# Mutating a minibinder against a SiaC family protein

The target is a SiaC family regulatory phosphoprotein domain-containing protein from Bacteroidota.

Target sequence: MKELVLEKTVKTPFVNCDAKTGVIKINGRSIPENPEEFYNQIFSWLKDYYTQPQAETNIHVQLEYINSGSSKFILELFYIVQDFHKAGASSKINWYYEEDDEAVLELGKHYQSILTLPFKLIETY

Starting binder sequence: DEESEEERRRRRRLREFLDFLDWMKDLFKRLAEQYGVDDEFEEEFNSLMRRFRERFDDGADDDDDDEFEELDQEFMAAFLELLARVLR

Computed backbone of the complex, before any changes:
């Protein structure tokens, strides 16, 4: 299965989805003009990956800024992962935030409160 | 052509607002079917949607995209809080 790599832009995060390691990374800024088009690439990859997942799947999300249009697609991404986790494909989400970024921290807390799979808030410097 | 650009911004904002409303409705419906909700949670959701619409309509003449993004984020947070209560 091919690795998904989306290069970081001014408006979109870097994305790396690696089926060999079961590691998914989303880093940067998310303010795409067409967020559905951007995030559907990741959704499609995840659904294919979860037909033969690694023993553990680790998702790492570290966003400098995220708008409301992206926030809803990130939640949809997390529900896809949660559904597969509930079906037995062990998965974890790591949400990174800087201490002084209340907006990113609070969004992570909201996601954590409505999801049941392992969801860890990780402070960065 | 400033007037034309303003008209395009207003149409884009309305489209984005309606898409956001549709998304909230669809997600709430999915979770309501999966987890079951009583009439009180449905009424809270409907009240949230009405307040969101009213706040959007009140700001419709505003050309500041940052204010609309702030509105969207405020209602996203309120929506997620409602969902957390439904899922408990």
């Amino acid at each position: 299965m091919k690795e998904l790599v989306l290069e970081k832009t001014v408006k979109t995060p870097f994305v790396n989805c690696d089926a060999k390691t079961g590691v998914i990374k989303i880093n940067g800024r998310s303010i795409p003009e067409n967020p559905e088009e951007f995030y559907n690439q990741i959704f499609s990859w995840l659904k294919d990956y979860y037909t033969q997942p690694q023993a553990e799947t680790n998702i790492h999300v570290q966003l400098e800024y995220i708008n409301s249009g992206s926030s809803k697609f990130i939640l949809e991404l997390f529900y896809i992962v949660q559904d597969f986790h509930k079906a037995g494909a062990s998965s974890k989400i790591n949400w990174y935030y800087e201490e002084d970024d209340e907006a990113v921290l609070e969004l992570g807390k909201h996601y954590q409160s409505i999801l049941t799979l392992p969801f860890k808030l990780i402070e960065t410097y | 052509d400033e007037e034309s650009e303003e008209e395009r911004r207003r149409r884009r904002r309305l489209r984005e607002f309606l898409d956001f409303l549709d998304w909230m409705k669809d997600l709430f419906k999915r979770l309501a079917e999966q987890y079951g909700v009583d009439d009180e949670f449905e009424e809270e959701f409907n009240s949230l949607m009405r307040r969101f619409r009213e706040r959007f309509d009140d700001g419709a003449d505003d050309d500041d995209d940052d204010e609309f993004e702030e509105l969207d984020q405020e209602f996203m947070a309120a929506f997620l809080e409602l969902l957390a209560r439904v899922l408990r």

All structures here are predicted, and every binding outcome is computed from them rather than measured.

## Glu16→Gln/Leu80→Tyr

Once Glu16→Gln/Leu80→Tyr is made in the binder, the predicted interaction with the target is strengthened. On helix 3, Leu80 rests against target His110. Tyr80 also reaches target Ser71, Leu107 and Tyr111, and hydrogen-bonds to Ser71 and the Ser71–Lys72 backbone. A ring with a polar tip seems suited to this partly hydrophobic site.

On helix 1, Glu16 has no stable partner, whereas Gln16 bonds to the backbone of target Pro32 and Glu33 and touches Pro35. Either mutation could drive the gain, and both enter the baseline, the design on which further variants are built.

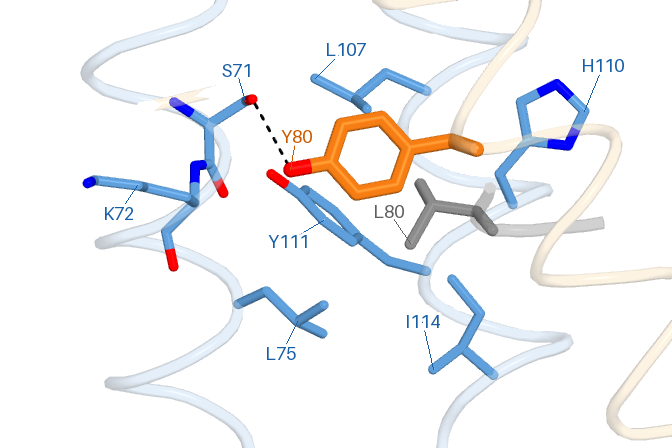
Leu80→Tyr near target Ser71, Leu107, His110 and Tyr111, with the old side chain gray, the new one orange and target residues blue. The close-ups each come from a single predicted structure, whose polar contacts are dashed; the text goes by what most predictions agree on, which may be fewer bonds.

## Asp72→Leu

Asp72→Leu gives a far worse predicted binder. Asp72, on helix 3, hydrogen-bonds to the side chain and backbone of target Ser68. Leucine is similar in size but cannot make these bonds, which probably explains why the binder can no longer be placed reliably. Asp72 stays.

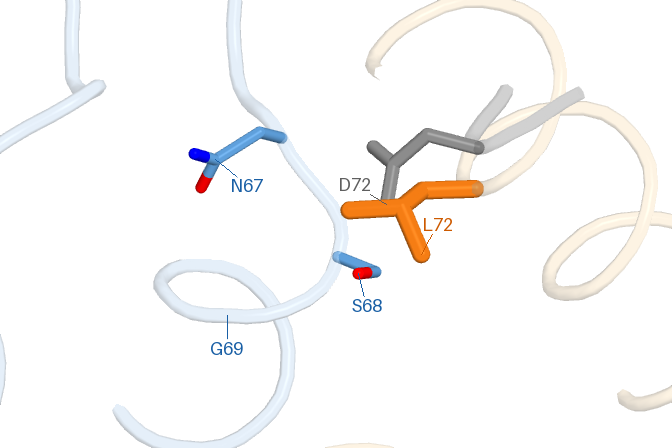
Asp72→Leu, overlaid on the baseline pose, beside target Asn67, Ser68 and Gly69.

## Trp23→Thr/Leu83→Tyr

Predicted binding after Trp23→Thr/Leu83→Tyr is far worse than that of the baseline. Trp23, on helix 1, covers target Lys72 and Leu75 and bonds to Glu76, while binder Leu83 meets target Ile114. The variant yields no trustworthy complex. Threonine may cover too little surface, or tyrosine may crowd its site.

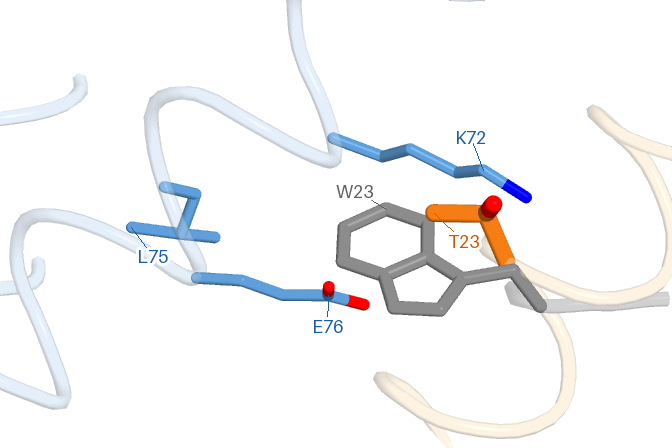
Trp23→Thr, overlaid on the baseline pose, with target Lys72, Leu75 and Glu76.

## Arg12→Asn/Gln16→Met/Tyr80→Met

With Arg12→Asn/Gln16→Met/Tyr80→Met, the modelled interaction is severely undermined, and the binder's position becomes uncertain. The mutations remove the charge that pairs Arg12 with target Glu33, along with the hydrogen-bonding groups of binder Gln16 and Tyr80. Any of these losses could be responsible.

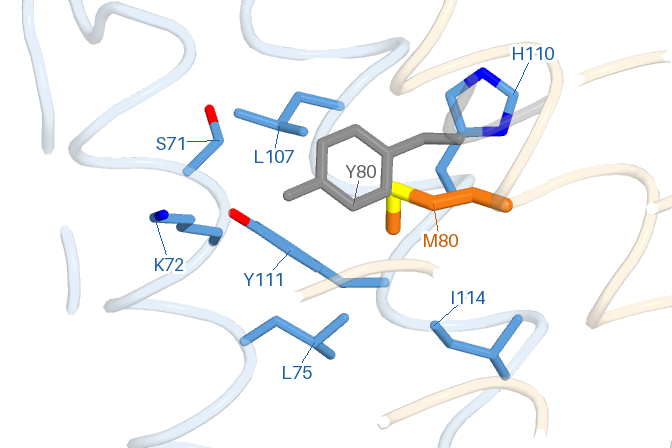
Tyr80→Met among target Ser71, Leu107, His110 and Tyr111.

## Glu81→Lys

Glu81→Lys makes a much poorer binder in the prediction. Glu81, on helix 3, lies against target His110, and with lysine no dependable arrangement emerges. A long, positively charged side chain may be unwelcome here, so the baseline keeps glutamate.

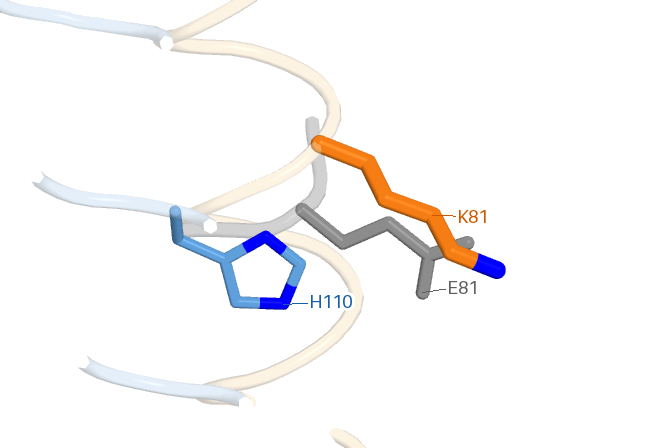
Glu81→Lys, superimposed on the baseline pose, next to target His110.

## Trp23→Phe/Ala77→Leu

After Trp23→Phe/Ala77→Leu, computed binding is far better than the baseline's. Phe23 gives up the hydrogen bond to target Glu76 but packs against it, as well as Lys72 and Leu75. On helix 3, Ala77 only grazes target His110, while Leu77 reaches target Ala103, Glu106 and Leu107. Filling that space with a hydrophobic side chain is a plausible source of the gain, although neither mutation is tested alone. Both are carried forward.

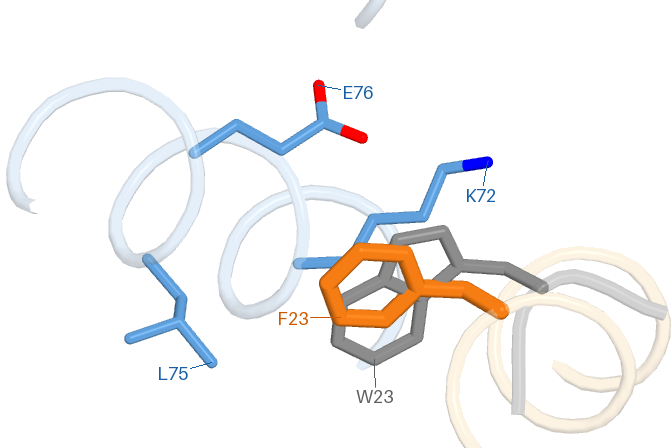
Trp23→Phe against target Lys72, Leu75 and Glu76.

## Phe75→Met

Once Phe75→Met is made, the predicted interaction is stronger. Phe75, on helix 3, has no lasting target contact, and Met75 merely brushes target Ser68. The benefit may be indirect, with flexible methionine letting its neighbors settle: binder Gln73 gains contacts with target Tyr65 and the Ile66 backbone, and binder Met76 with target Leu107, though some other contacts lapse. Met75 joins the baseline.

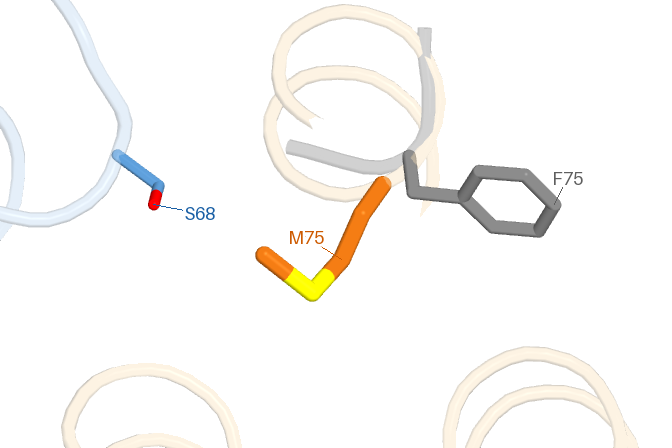
Phe75→Met near target Ser68.

## Glu5→Arg/Glu81→Gly

Glu5→Arg/Glu81→Gly brings essentially no change in predicted binding and is not adopted. Position 5, on helix 1, has no regular partner in either form, and Gly81 gives up most of the contact with target His110. This suggests that the earlier Lys81 result reflects adding lysine more than losing glutamate.

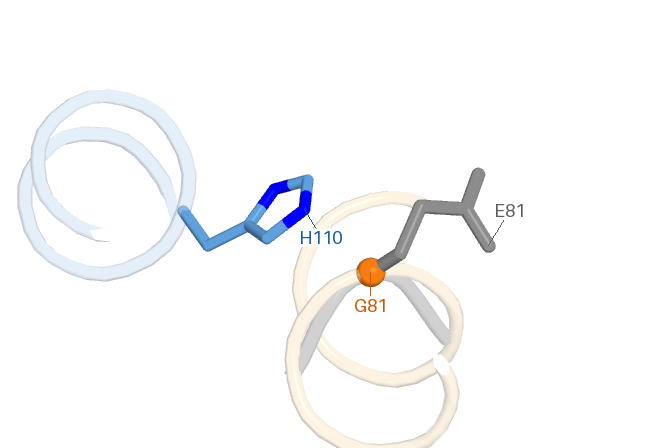
Glu81→Gly beside target His110.

## Asp19→Tyr/Phe23→Leu/Ala84→Leu

Binding after Asp19→Tyr/Phe23→Leu/Ala84→Leu is predicted to fall far below the baseline, with no reliable placement. Binder Asp19 skims target Lys72, and binder Ala84 skims target His110, Ser113 and Ile114, so larger residues may not fit. Leu23 also removes the ring that lies on target Lys72 and Leu75. These effects cannot be separated.

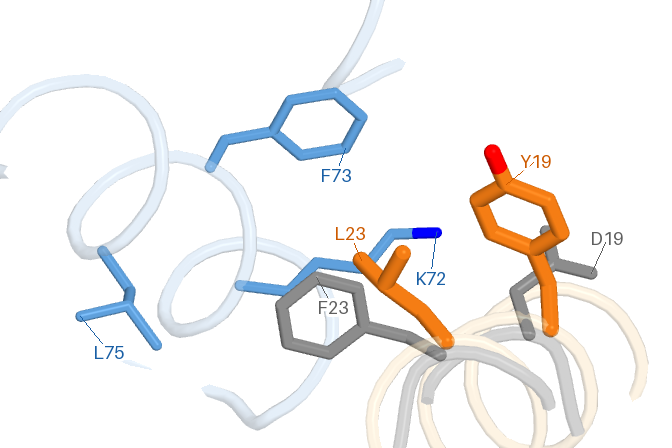
Phe23→Leu and Asp19→Tyr, overlaid on the baseline pose, with target Lys72, Phe73 and Leu75.

## Phe20→His/Glu69→Ile

With Phe20→His/Glu69→Ile, the computed interaction is greatly weakened. His20 still touches target Ser68, and binder Ile69 still touches target Tyr65, so the local contacts explain little. However, binder Arg12 and Gln16 lose contacts around target Pro32 and Glu33, hinting that helix 1 shifts.

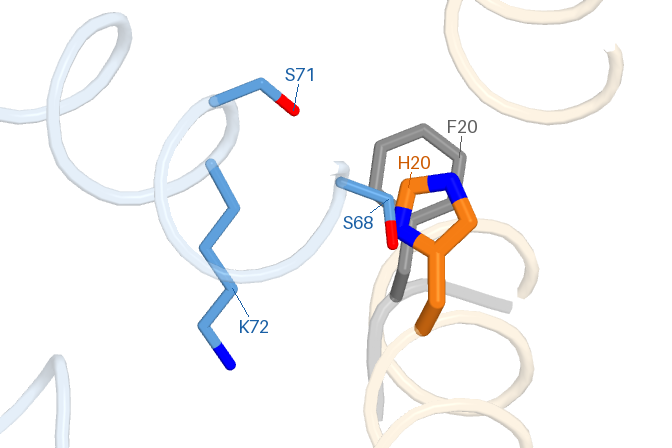
Phe20→His with target Ser68, Ser71 and Lys72.

## Arg12→Leu/Glu81→Gly/Leu83→Val

Arg12→Leu/Glu81→Gly/Leu83→Val yields a better predicted binder. Leu12 still packs against target Glu33, while binder Arg8 takes over the salt bridge. Binder Gln16 leaves target Pro32, Glu33 and Pro35 and lies against Asn67.

On helix 3, Val83 keeps the contact with target Ile114. Gly81 hardly touches target His110, which now bonds to the backbone of binder Leu77. Smaller side chains may let this helix sit closer, but no single mutation can be credited. All three enter the baseline.

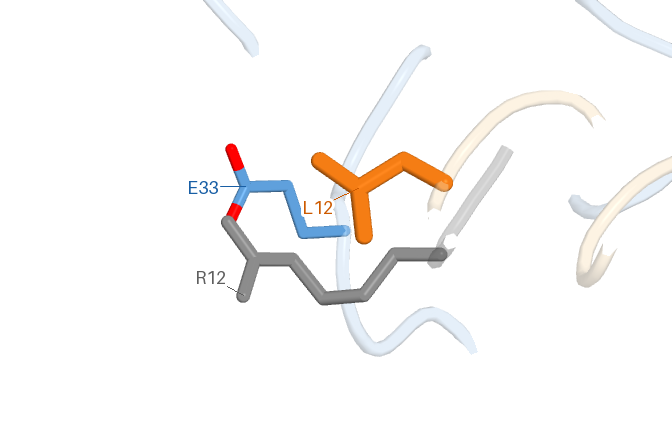
Arg12→Leu beside target Glu33.

## Asp1→Gly/Glu42→Ile

Expected binding after Asp1→Gly/Glu42→Ile is on par with the baseline, which is retained. Neither the binder's first residue nor position 42, on helix 2, engages the target before or after.

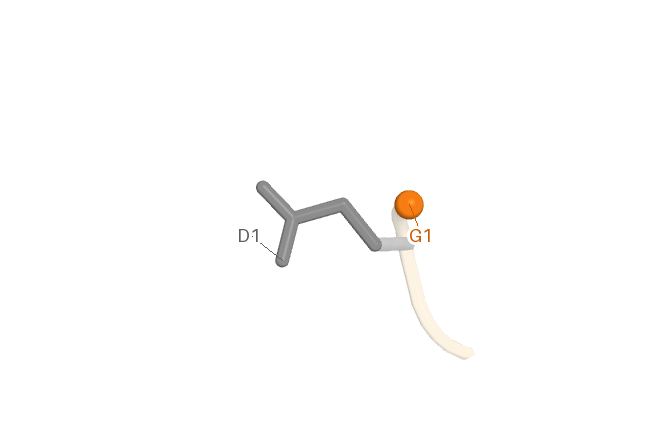
Asp1→Gly, with no target residue near enough to draw.

## Gln16→Ser/Asp72→Tyr

Once Gln16→Ser/Asp72→Tyr is made, the predicted interaction is badly undermined, and no convincing complex forms. Serine may be too short to replace glutamine at target Asn67, and tyrosine puts a bulky ring where aspartate bonds to target Ser68. The result agrees with that of Asp72→Leu.

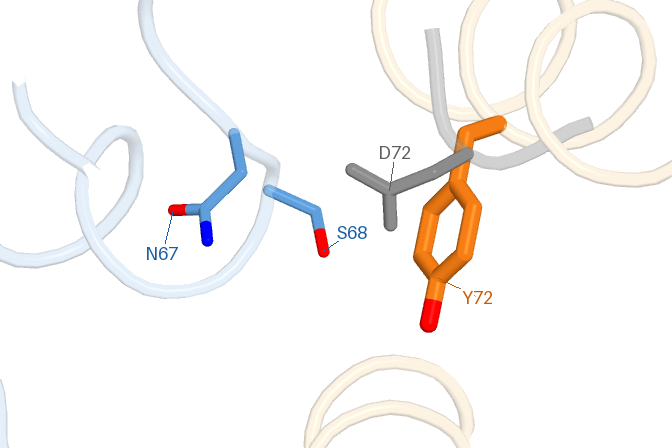
Asp72→Tyr, superimposed on the baseline pose, with target Asn67 and Ser68.

## Met49→Ala/Arg88→Gln

Met49→Ala/Arg88→Gln produces a worse binder in the model. Neither site, on helix 2 or at the chain's end, holds a target contact in either form, so direct contacts do not explain this. Elsewhere, hydrogen bonds to target Ile66 and His110 disappear, perhaps because the binder's own packing changes.

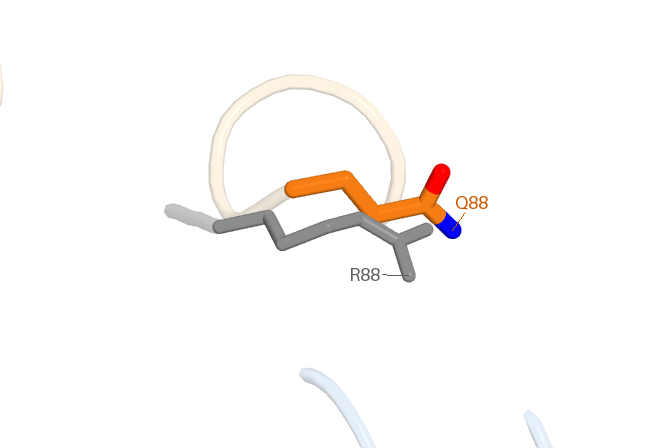
Arg88→Gln, with no target residue within drawing range.

## Gln16→Gly

Predicted binding after Gln16→Gly is worse than that of the baseline. Gln16 lies against target Asn67 and hydrogen-bonds to it, while glycine does neither and may also loosen helix 1. This single mutation supports keeping glutamine.

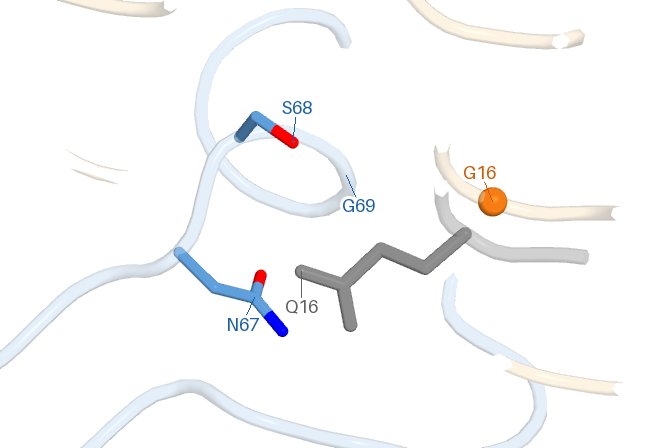
Gln16→Gly near target Asn67, Ser68 and Gly69.

## Asp66→Glu/Leu87→Ala

With Asp66→Glu/Leu87→Ala, the modelled interaction is roughly preserved. Position 66, on helix 3, stays out of the interface. Near the other end of that helix, Leu87 rests on target Ile114, while alanine only brushes it and Ser113. This outer contact appears dispensable, but the baseline is unchanged.

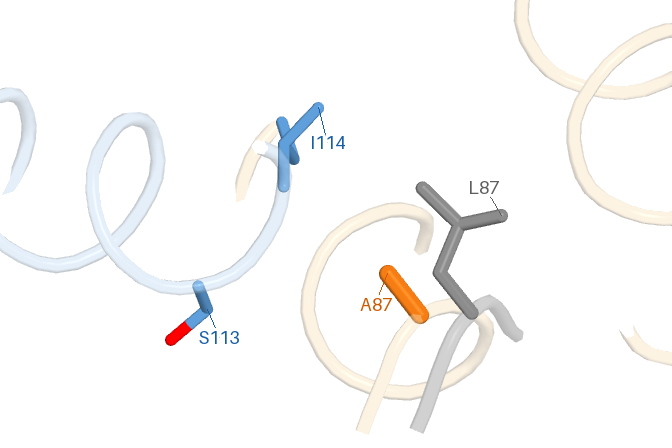
Leu87→Ala beside target Ser113 and Ile114.

## Arg8→Lys/Leu12→Asn

Arg8→Lys/Leu12→Asn gives a weaker predicted binder. Asn12 touches target Glu33 as leucine does, but binder Lys8 loses the salt bridge to it. Escaping the like charge of target Lys11 apparently does not compensate. Arginine's reach and broad charged tip may matter more than charge alone.

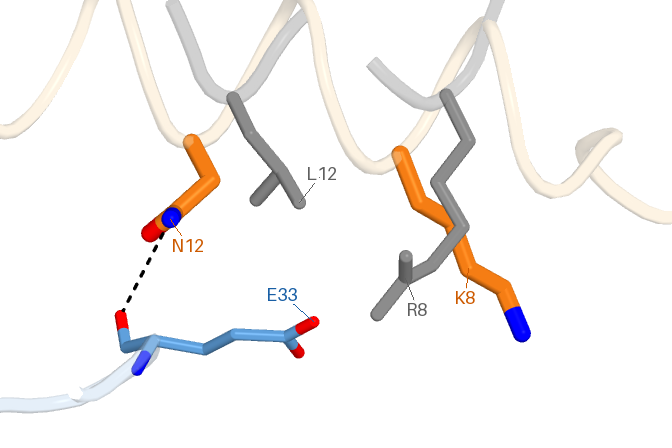
Leu12→Asn and Arg8→Lys with target Glu33.

## Phe23→Tyr/Glu69→Pro/Leu77→Tyr

After Phe23→Tyr/Glu69→Pro/Leu77→Tyr, computed binding is far below the baseline's, and the pose is unresolved. Glu69 scarcely touches target Tyr65, but proline could distort helix 3. Tyr77 may be too large for leucine's place on target Ala103, Glu106 and Leu107, and binder Tyr23 adds a hydroxyl to the ring that meets target Lys72.

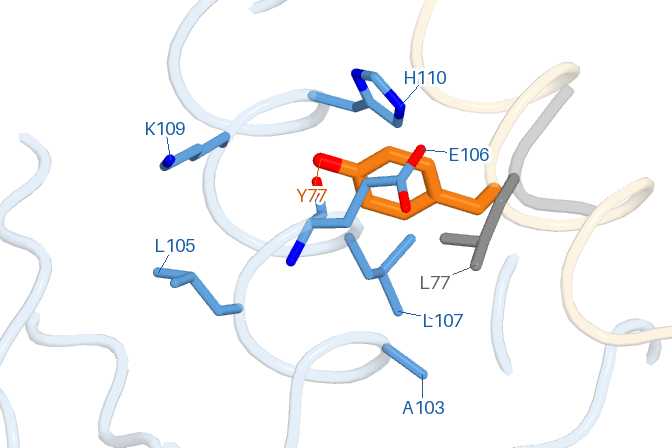
Leu77→Tyr, overlaid on the baseline pose, near target Ala103, Glu106, Leu107 and His110.

## Phe20→Gln/Leu77→Trp

Once Phe20→Gln/Leu77→Trp is made, the predicted interaction is sharply weakened. Gln20 still meets target Ser68. Binder Trp77 keeps leucine's packing partners and lies on target His110, but loses the backbone bond to it. Helix 1 also loses contacts with target Glu33 and Asn67. Polarity at position 20 or bulk at 77 may displace the binder.

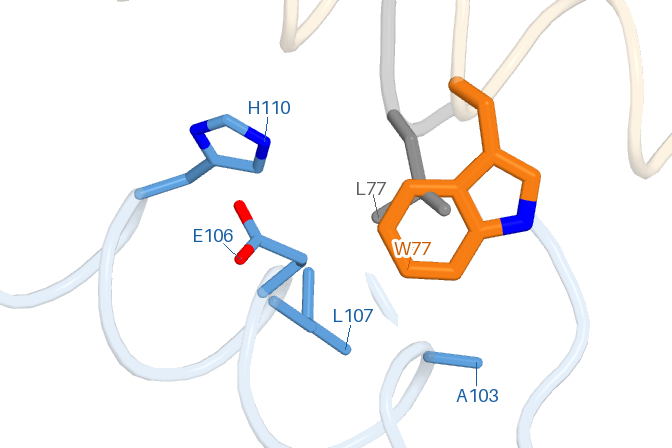
Leu77→Trp against target Ala103, Glu106, Leu107 and His110.

## The resulting design

The best design carries Arg12→Leu/Glu16→Gln/Trp23→Phe/Phe75→Met/Ala77→Leu/Leu80→Tyr/Glu81→Gly/Leu83→Val. It is predicted to bind far better than the start, with a confidently modelled interface.

Final sequence: DEESEEERRRRLRLRQFLDFLDFMKDLFKRLAEQYGVDDEFEEEFNSLMRRFRERFDDGADDDDDDEFEELDQEMMLAFYGLVARVLR

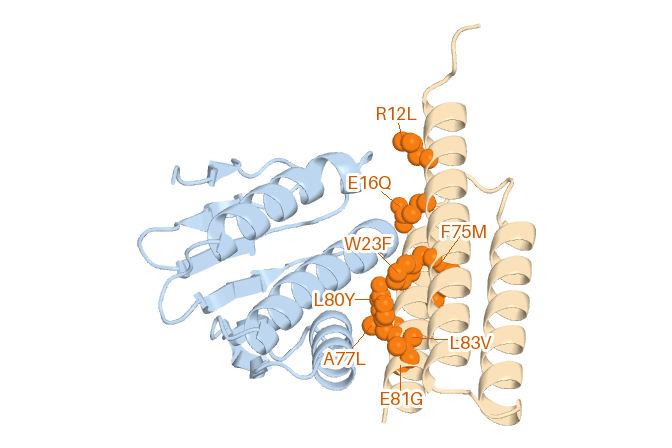
The final complex, with the target pale blue, the binder pale orange and side chains that differ from the start as orange spheres.

## What this target wants from a binder

On helix 3, the predictions favor aspartate at 72 to bond with target Ser68, leucine at 77 to cover target Ala103, Glu106 and Leu107, and tyrosine at 80 to combine packing with hydrogen bonds around target Ser71. Binder Gln73 and Met76 extend this surface, apparently helped by Met75, while Val83 meets target Ile114.

On helix 1, they favor arginine at 8 and leucine at 12 beside target Glu33, glutamine at 16 for target Asn67, and phenylalanines at 20 and 23 against target Ser68 and Lys72.

Single mutations argue against leucine at 72, glycine at 16 and lysine at 81, where glycine is tolerated. Combined mutations argue, less certainly, against polar residues at 20, nonaromatic residues at 23, proline at 69, large rings at 77 or 83, and extra bulk at 19 or 84.